Interviewer: The target is a PEGA domain-containing protein, possibly just one domain of it: MKNTFLIIFSLLFMLSCDTNDDCAATDPREPAINIRIVDTAGNSLIGENNIYKPSEITLSRGSQEIFLIFNEYNEETYIKLYYPEMESEKDYQLKLNDQEIDILNLRLKNLEGECFDFLSMESFSINGEEIQLDNNSYSYIIRK

The starting minibinder is: RKFSEKEREIIEEALEILRKAFRKLYREKDEEARKEVIEEVKEAIEKVKDLFSEIEKKQLERLKRKIEEDPDSVEDVILIVKDMLRQALYGQ

In silico complex, binder last:
Amino acid sequence: MKNTFLIIFSLLFMLSCDTNDDCAATDPREPAINIRIVDTAGNSLIGENNIYKPSEITLSRGSQEIFLIFNEYNEETYIKLYYPEMESEKDYQLKLNDQEIDILNLRLKNLEGECFDFLSMESFSINGEEIQLDNNSYSYIIRK
Amino acid sequence: RKFSEKEREIIEEALEILRKAFRKLYREKDEEARKEVIEEVKEAIEKVKDLFSEIEKKQLERLKRKIEEDPDSVEDVILIVKDMLRQALYGQ
């Protein structure tokens, strides 16, 4: 009986082991970037009580509007930008309010992954100037 | 933000729906699988949307409409909704 039980469990494990289909659970390549907008002291400028209100911030090109998600971390509001609908090397209008528009441009590259193809963001530019990823916050920082 | 234990369980169930939906698309890669996944993603959104802020709820509704109008977007929408739910549970 013990040996029979072990053989049955071993067979079940072998059936489980022939599938390595964890791509949904282990996908490190979500197609998004974090954007912060800060003053010279590094304080966030996004918020309902700040100069740039989430309700007024949009990203568009012509009639195409790109979803922006506003997340909070340590009481700072930041933009999470999901970019798979965006066209590479095209200028988008980042409207911050009725008086201020920045020009946002991404360079995107389709890369082949283990489980699926994904869209890699290769560069991030505001008003023609490339901004590097800040390694401490894992965000692109627009300084005003 | 804080969710009750029951609310957390609802969000975790929706996350599981999204994980299974993404795996189905990867495995089956056909139109019938895509149609099934779209309905599963809409179900996941409906389970959780009232637990979120008004801004987030509107964003979830827009994502639900997007996969109805552009079925090819469903893979990206899964990743977006999954990240929104994980941020809500663990990003505080």

Designer: Every structure and binding effect here is a computational call, based on a predicted interface rather than a measurement.

Interviewer: Take Gln87Arg, in the binder's fourth helix. The starting sequence has no reliable pose, so Gln87 has no assignable partners. What happens to affinity?

Designer: Predicted affinity decreases. The arginine version has no reliable pose either, so contacts can't explain the drop. The start remains the parent sequence.

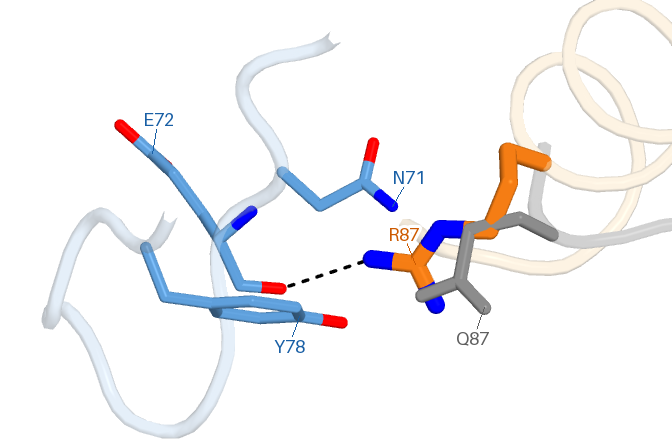
Gln87Arg with target Asn71, Glu72 and Tyr78; in close-ups the old side chain is gray, the new one orange and the target's residues blue. Each close-up shows one of several predicted models, with close polar atoms joined by dashes; only those that persist from model to model count as bonds in the text.

Interviewer: Would Tyr26Leu, in the first helix, help or hurt? The tyrosine's contacts are also unknown.

Designer: Neither, really, in the prediction. The binder's placement stays uncertain, so this says little about the position. Tyr26 stays.

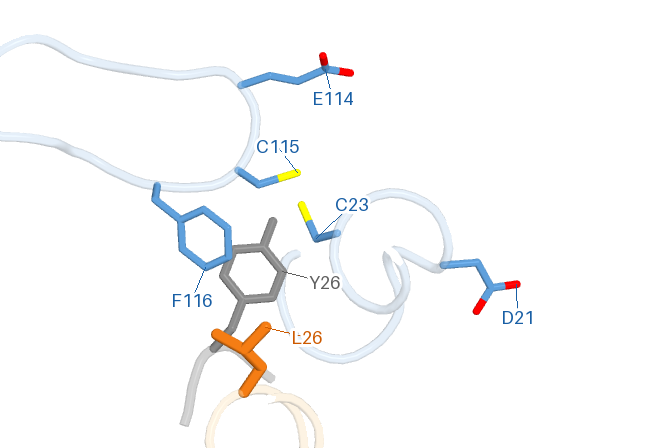
Tyr26Leu with target Cys23, Cys115 and Phe116.

Interviewer: Would switching to Ile80Val, in the fourth helix, improve our hit? Ile80 has no defined partners yet.

Designer: Yes, a predicted improvement, and it becomes the parent sequence. A credible pose appears, with Val80 against the target's Tyr82 and Pro84. Those rings suit a nonpolar side chain, though the contacts don't explain why the smaller one does better here.

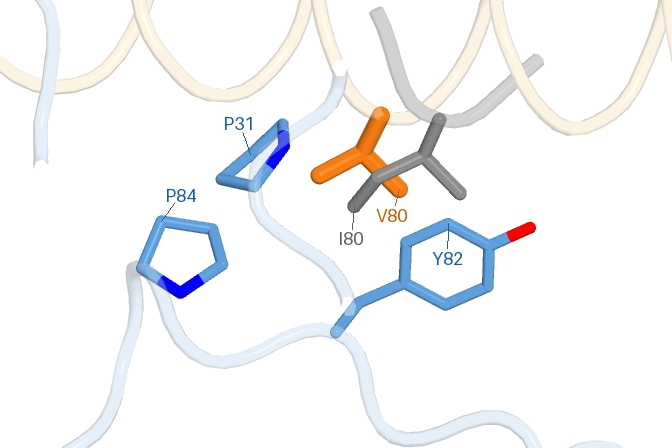
Ile80Val with target Pro31, Tyr82 and Pro84.

Interviewer: Phe22, in the first helix, rests on the target's Pro28 and Phe116. Should I worry about Phe22Tyr?

Designer: Yes, binding is predicted to worsen, so we keep Phe22. The pose becomes uncertain again, leaving no clear reason why an added hydroxyl costs anything in this sequence.

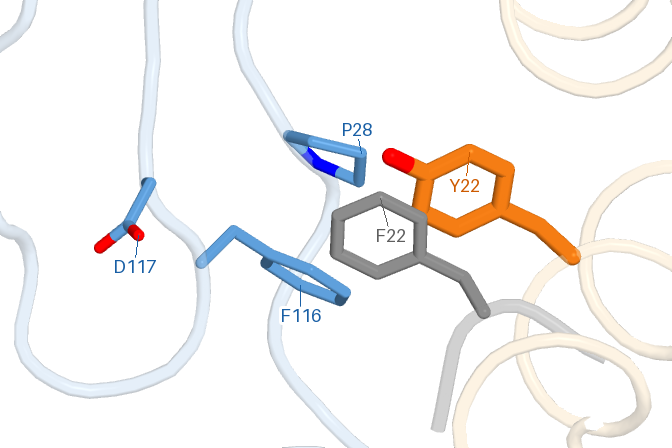
Phe22Tyr with target Pro28, Phe116 and Asp117.

Interviewer: How does Arg23Tyr/Gln59Phe/Gln92Leu affect affinity? Arg23 lies on the target's Ala24, third-helix Gln59 on its Phe67 and Ile69, and terminal Gln92 grazes its Tyr73.

Designer: Predicted affinity rises sharply, and all three enter the parent sequence. Tyr23 keeps the Ala24 contact, Phe59 extends its packing to target Tyr82, and Leu92 brushes target Tyr78. The binder's Gln87 also settles against target Asn71. Phenylalanine plausibly suits that greasy patch better than polar glutamine, but the credit can't be divided.

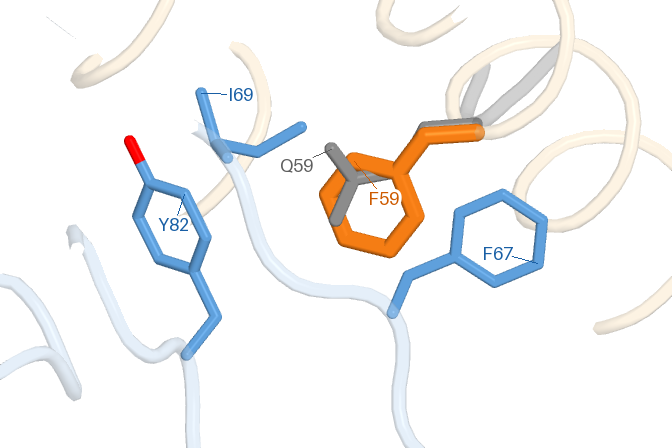
Gln59Phe with target Phe67, Ile69 and Tyr82.

Interviewer: Does Arg27Phe/Val80Lys/Leu92Glu help or hurt? Arg27 and Leu92 only skim the target's Asp18 and Tyr78, respectively, while Val80 sits against its Pro31, Tyr82 and Pro84.

Designer: It hurts badly in the model, and we drop it. No dependable pose remains. Burying a charged lysine among those rings is a likely cost, though the other changes could contribute.

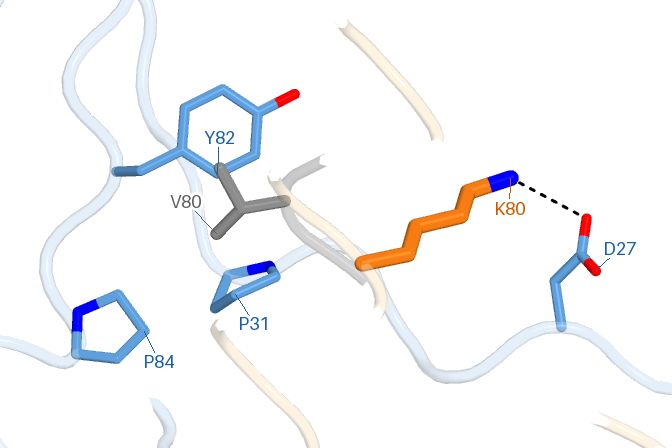
Val80Lys with target Pro31, Tyr82 and Pro84.

Interviewer: Leu79, in the fourth helix, nestles against the target's Pro28 and Pro31. Would Leu79Ile be an upgrade?

Designer: No, a large predicted setback, so Leu79 stays. The binder no longer docks convincingly. Isoleucine is the same size but branches nearer the backbone, which suggests this proline-rich loop is particular about shape.

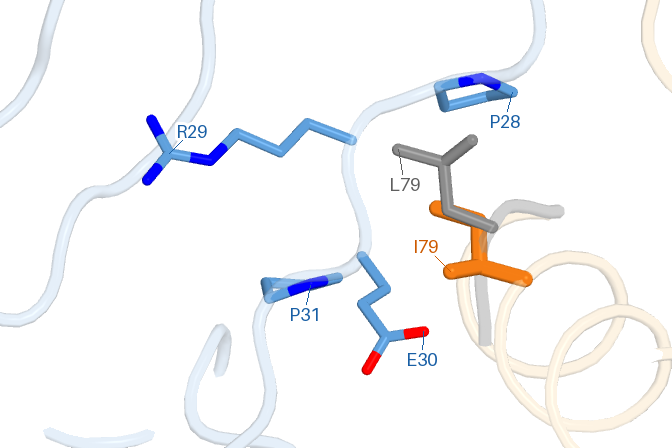
Leu79Ile with target Pro28, Glu30 and Pro31.

Interviewer: Might Phe22Tyr/Phe59Trp/Asp76Asn wreck binding? Phe22 touches the target's Pro28 and Phe116, Phe59 its Phe67, Ile69 and Tyr82, and fourth-helix Asp76 its Pro84.

Designer: Yes, binding is predicted to get much worse, and none is kept. Tyr22 and Asn76 retain their partners, and new hydrogen bonds link Asn76 to target Glu85 and binder Arg19 to the backbone of target Ala24. But Trp59 holds only Phe67, while the binder's Lys58 and Val80 lose target Phe67 and Pro31, respectively. Tryptophan may be too bulky, shifting the binder.

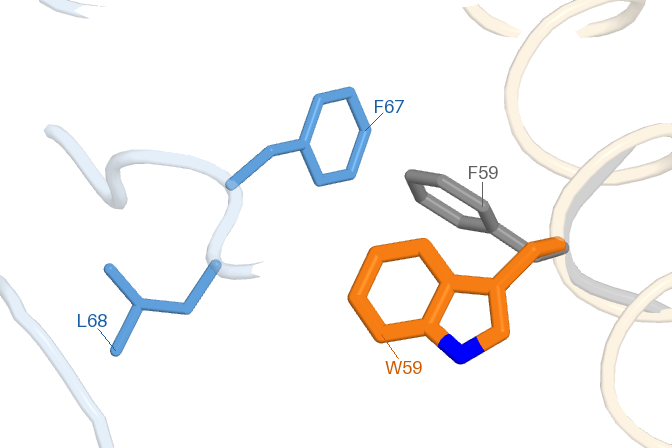
Phe59Trp with target Phe67 and Leu68, the old binder laid onto the new pose.

Interviewer: What does Asp76Phe do to affinity, given that the aspartate leans on the target's Pro84?

Designer: Computed affinity decreases, so Asp76 remains. Phe76 keeps Pro84 and reaches the target's Phe118 and Leu119 as well. The contacts don't explain the loss, and extra hydrophobic contact evidently needn't improve a design.

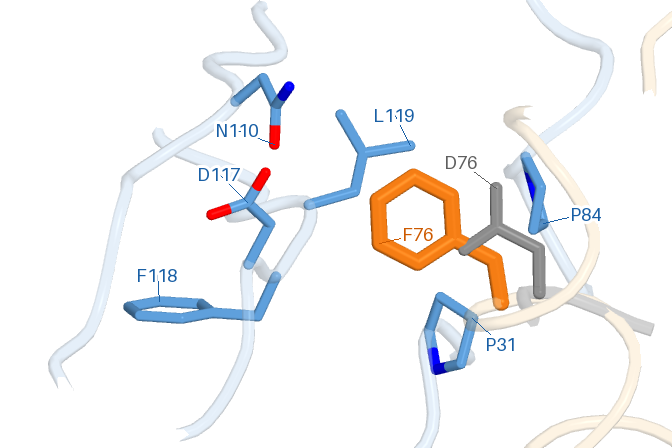
Asp76Phe with target Pro84, Phe118 and Leu119.

Interviewer: Asp83, in the fourth helix, forms a salt bridge with the target's Lys80 and a hydrogen bond with its Tyr82, but lies against its like-charged Glu30. Would Asp83Ile help or hurt?

Designer: It is predicted to hurt greatly, and Asp83 stays. The pose can no longer be trusted. Isoleucine can make neither polar bond, and those probably outweigh any relief from repulsion.

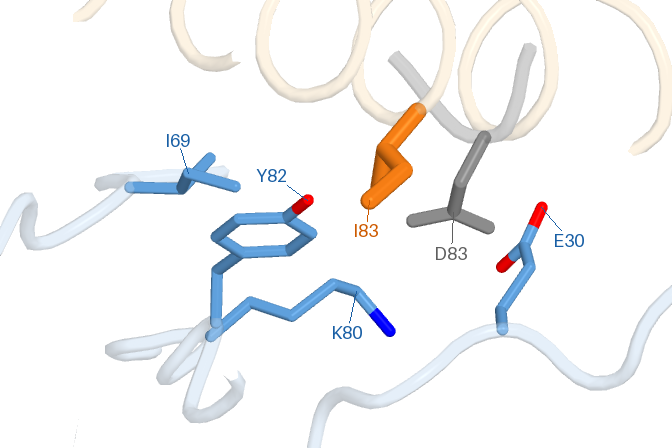
Asp83Ile with target Glu30, Lys80 and Tyr82.

Interviewer: Would Leu79Tyr/Leu92Ile improve on the parent sequence? Leu79 meets the target's Pro28 and Pro31, and Leu92 just reaches its Tyr78.

Designer: No, it's a major predicted setback, without a reliable pose, so we discard it. Since Leu92 is peripheral, I suspect tyrosine fits poorly between the prolines, though this design doesn't isolate that.

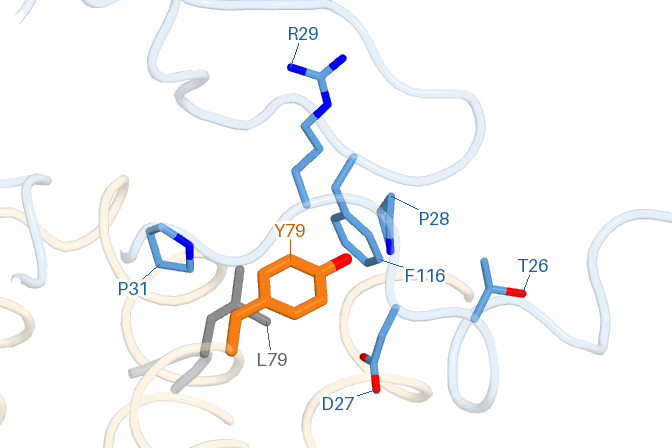
Leu79Tyr with target Pro28, Pro31 and Phe116.

Interviewer: Should Phe22Tyr/Val80Ile worry me? Phe22 still lies on the target's Pro28 and Phe116, and Val80 on its Pro31, Tyr82 and Pro84.

Designer: No, it is expected to enhance binding, and this becomes the parent sequence. Tyr22 keeps both partners, while Ile80 keeps Tyr82 and Pro84 but leaves Pro31. The contacts don't explain the gain. Each residue was disfavored earlier, so its value seems to depend on the surrounding sequence.

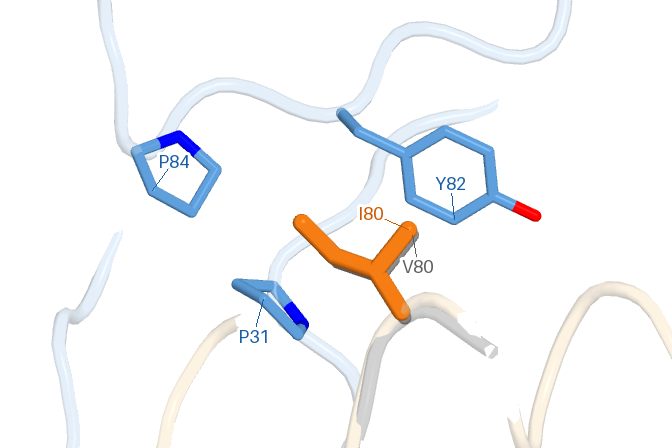
Val80Ile with target Pro31, Tyr82 and Pro84.

Interviewer: Gln87 now packs against the target's Asn71 and hydrogen-bonds to its Tyr78. How does Gln87Thr affect affinity?

Designer: Predicted affinity increases, and Thr87 is carried forward. It loses that bond and only lightly touches the target's Asn71, Tyr78 and Lys80. A short side chain may fit more easily, consistent with arginine's poorer showing, but the contacts offer no firm explanation.

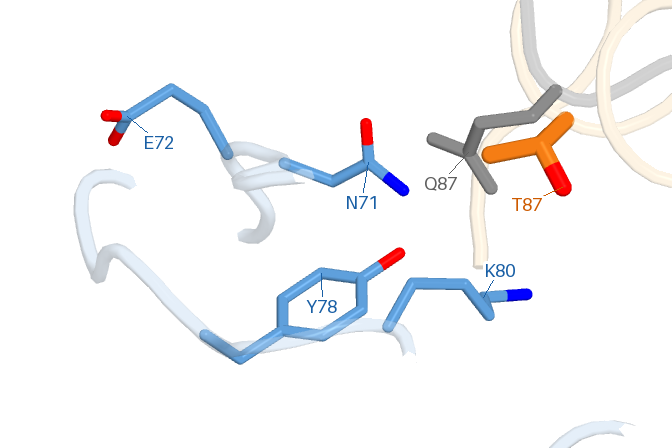
Gln87Thr with target Asn71, Tyr78 and Lys80.

Interviewer: Would Tyr22Val/Phe59Ala help or hurt? Tyr22 covers the target's Pro28 and Phe116, and Phe59 its Phe67, Ile69 and Tyr82.

Designer: It hurts a great deal in the prediction, so both rings stay. Val22 reaches only Phe116 and Ala59 only Ile69. The binder's Leu63 picks up Phe67, but apparently can't compensate for two underfilled hydrophobic patches.

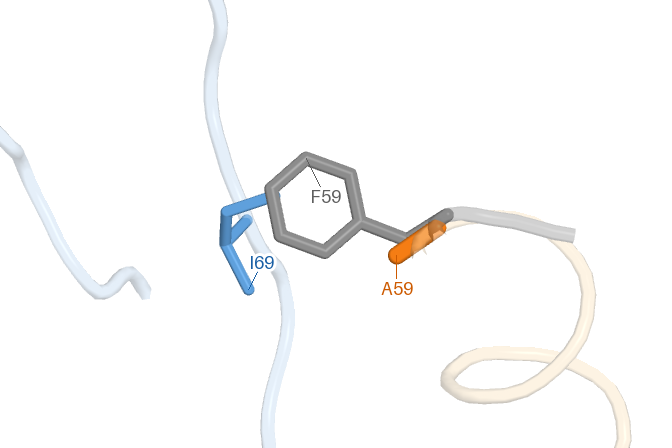
Phe59Ala with target Ile69, the old binder laid onto the new pose.

Interviewer: Is Phe59Val/Arg62Lys worth adopting? Phe59 has those same partners, and Arg62, a turn along the helix, forms a salt bridge with the target's Glu85.

Designer: No, the model shows a setback. Val59 keeps Phe67 and Ile69 but misses Tyr82, Lys62 finds no lasting partner, and binder Leu63 again meets Phe67. Shorter reach at either position could be responsible.

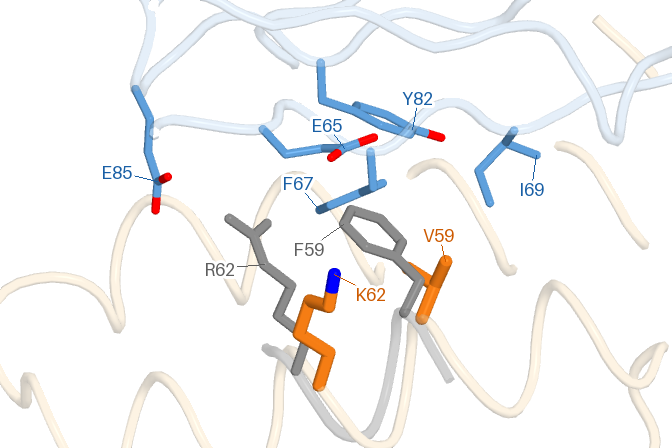
Phe59Val/Arg62Lys with target Phe67, Ile69, Tyr82 and Glu85.

Interviewer: Could Phe59Leu/Asp72Ser/Arg86Lys damage binding? Phe59 spans its usual patch. In the fourth helix, Asp72 has no steady partner, and Arg86 forms salt bridges with the target's Asp27 and Glu30.

Designer: No, predicted binding is about the same, so the parent sequence stands. Leu59 preserves all of phenylalanine's contacts, Ser72 stays unengaged, and Lys86 keeps the bridges. Binder Lys82 gains packing on target Pro28 and Glu30 and a hydrogen bond to Pro28's backbone, while binder Arg62 loses its bridge to Glu85. Position 59 may need the right hydrophobic reach more than a ring.

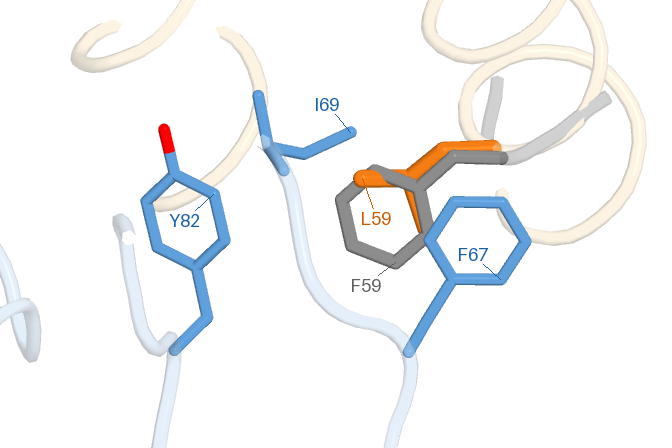
Phe59Leu with target Phe67, Ile69 and Tyr82.

Interviewer: What is the effect of Tyr23Phe/Asp83Glu/Arg86Met on affinity? Tyr23 packs against the target's Cys23 and Ala24, Asp83 bonds to its Lys80 and Tyr82, and Arg86 pairs with its Asp27 and Glu30.

Designer: Predicted affinity falls steeply, and we keep none of them. Phe23 merely grazes target Asp21 and Ala24, and binder Arg19 loses its hydrogen bond to Ala24's backbone. Glu83 retains its bonds, but Met86 makes no stable contact. Removing that positive charge may leave the repulsion between Glu83 and target Glu30 unbalanced, though the changes can't be separated.

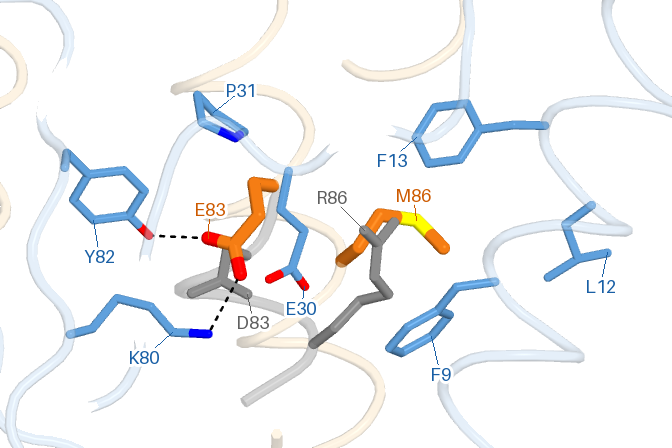
Asp83Glu/Arg86Met with target Glu30, Lys80 and Tyr82.

Interviewer: Would Ile55Arg/Arg86Lys help or hurt? Ile55, in the third helix, rests on the target's Phe67, and Arg86 bridges to its Asp27 and Glu30.

Designer: It helps, by the prediction, and both are kept. Arg55 packs against target Phe67 and Phe70 and hydrogen-bonds to the backbone of target Leu68. Lys86 keeps the bridges, and again binder Lys82 engages Pro28 and Glu30 while binder Arg62 loses its bridge to Glu85. Arginine's long stem and polar tip plausibly suit this site, though Lys86 may share the credit.

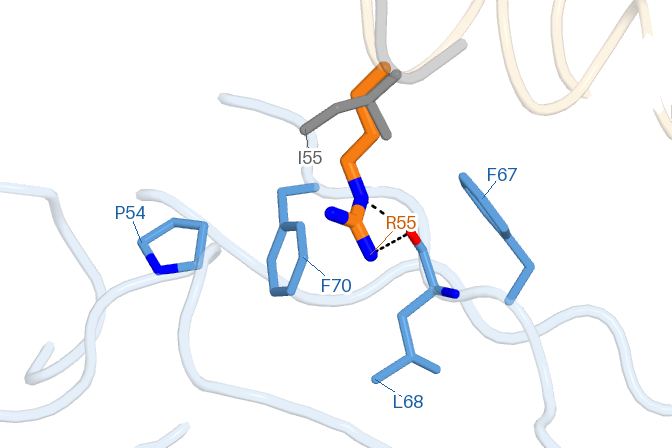
Ile55Arg with target Phe67, Leu68 and Phe70.

Interviewer: Which design is best overall?

Designer: That last one, which has a confident modelled interface and is predicted to bind far better than the start: RKFSEKEREIIEEALEILRKAYYKLYREKDEEARKEVIEEVKEAIEKVKDLFSEREKKFLERLKRKIEEDPDSVEDVILIVKDMLKTALYGL

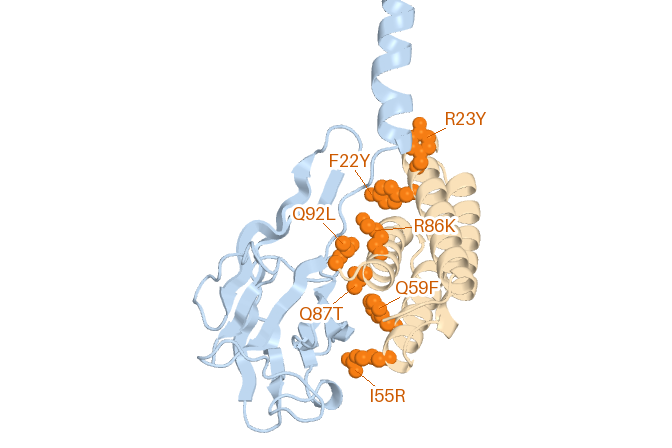
The final complex, with the target pale blue, the binder pale orange and side chains that differ from the start as orange spheres.

Interviewer: What does this target want from a binder?

Designer: The predictions favor well-fitted hydrophobic packing. Binder position 59 suits phenylalanine, or possibly leucine, across target Phe67, Ile69 and Tyr82, with Arg55 nearby reaching the target's backbone. Leu79 fits against the target's Pro28 and Pro31, and isoleucine or valine at 80 against its Tyr82 and Pro84. The binder's tyrosines at 22, 23 and 26 together cover target Cys23, Ala24, Pro28, Cys115 and Phe116.

They also favor matched charges: binder Asp83 facing target Lys80 and Tyr82, binder Lys82 and Lys86 facing target Asp27 and Glu30, and binder Lys66 facing target Glu85. Position 87 does best with a small threonine, which hydrogen-bonds to target Lys80 in the final model.

They argue against replacing Leu79, removing the acid at 83, or putting phenylalanine at 76. With less certainty, since these came with other changes, they also disfavor tryptophan or small residues at 59, a small residue at 22, lysine at 80, and losing the positive charge at 86.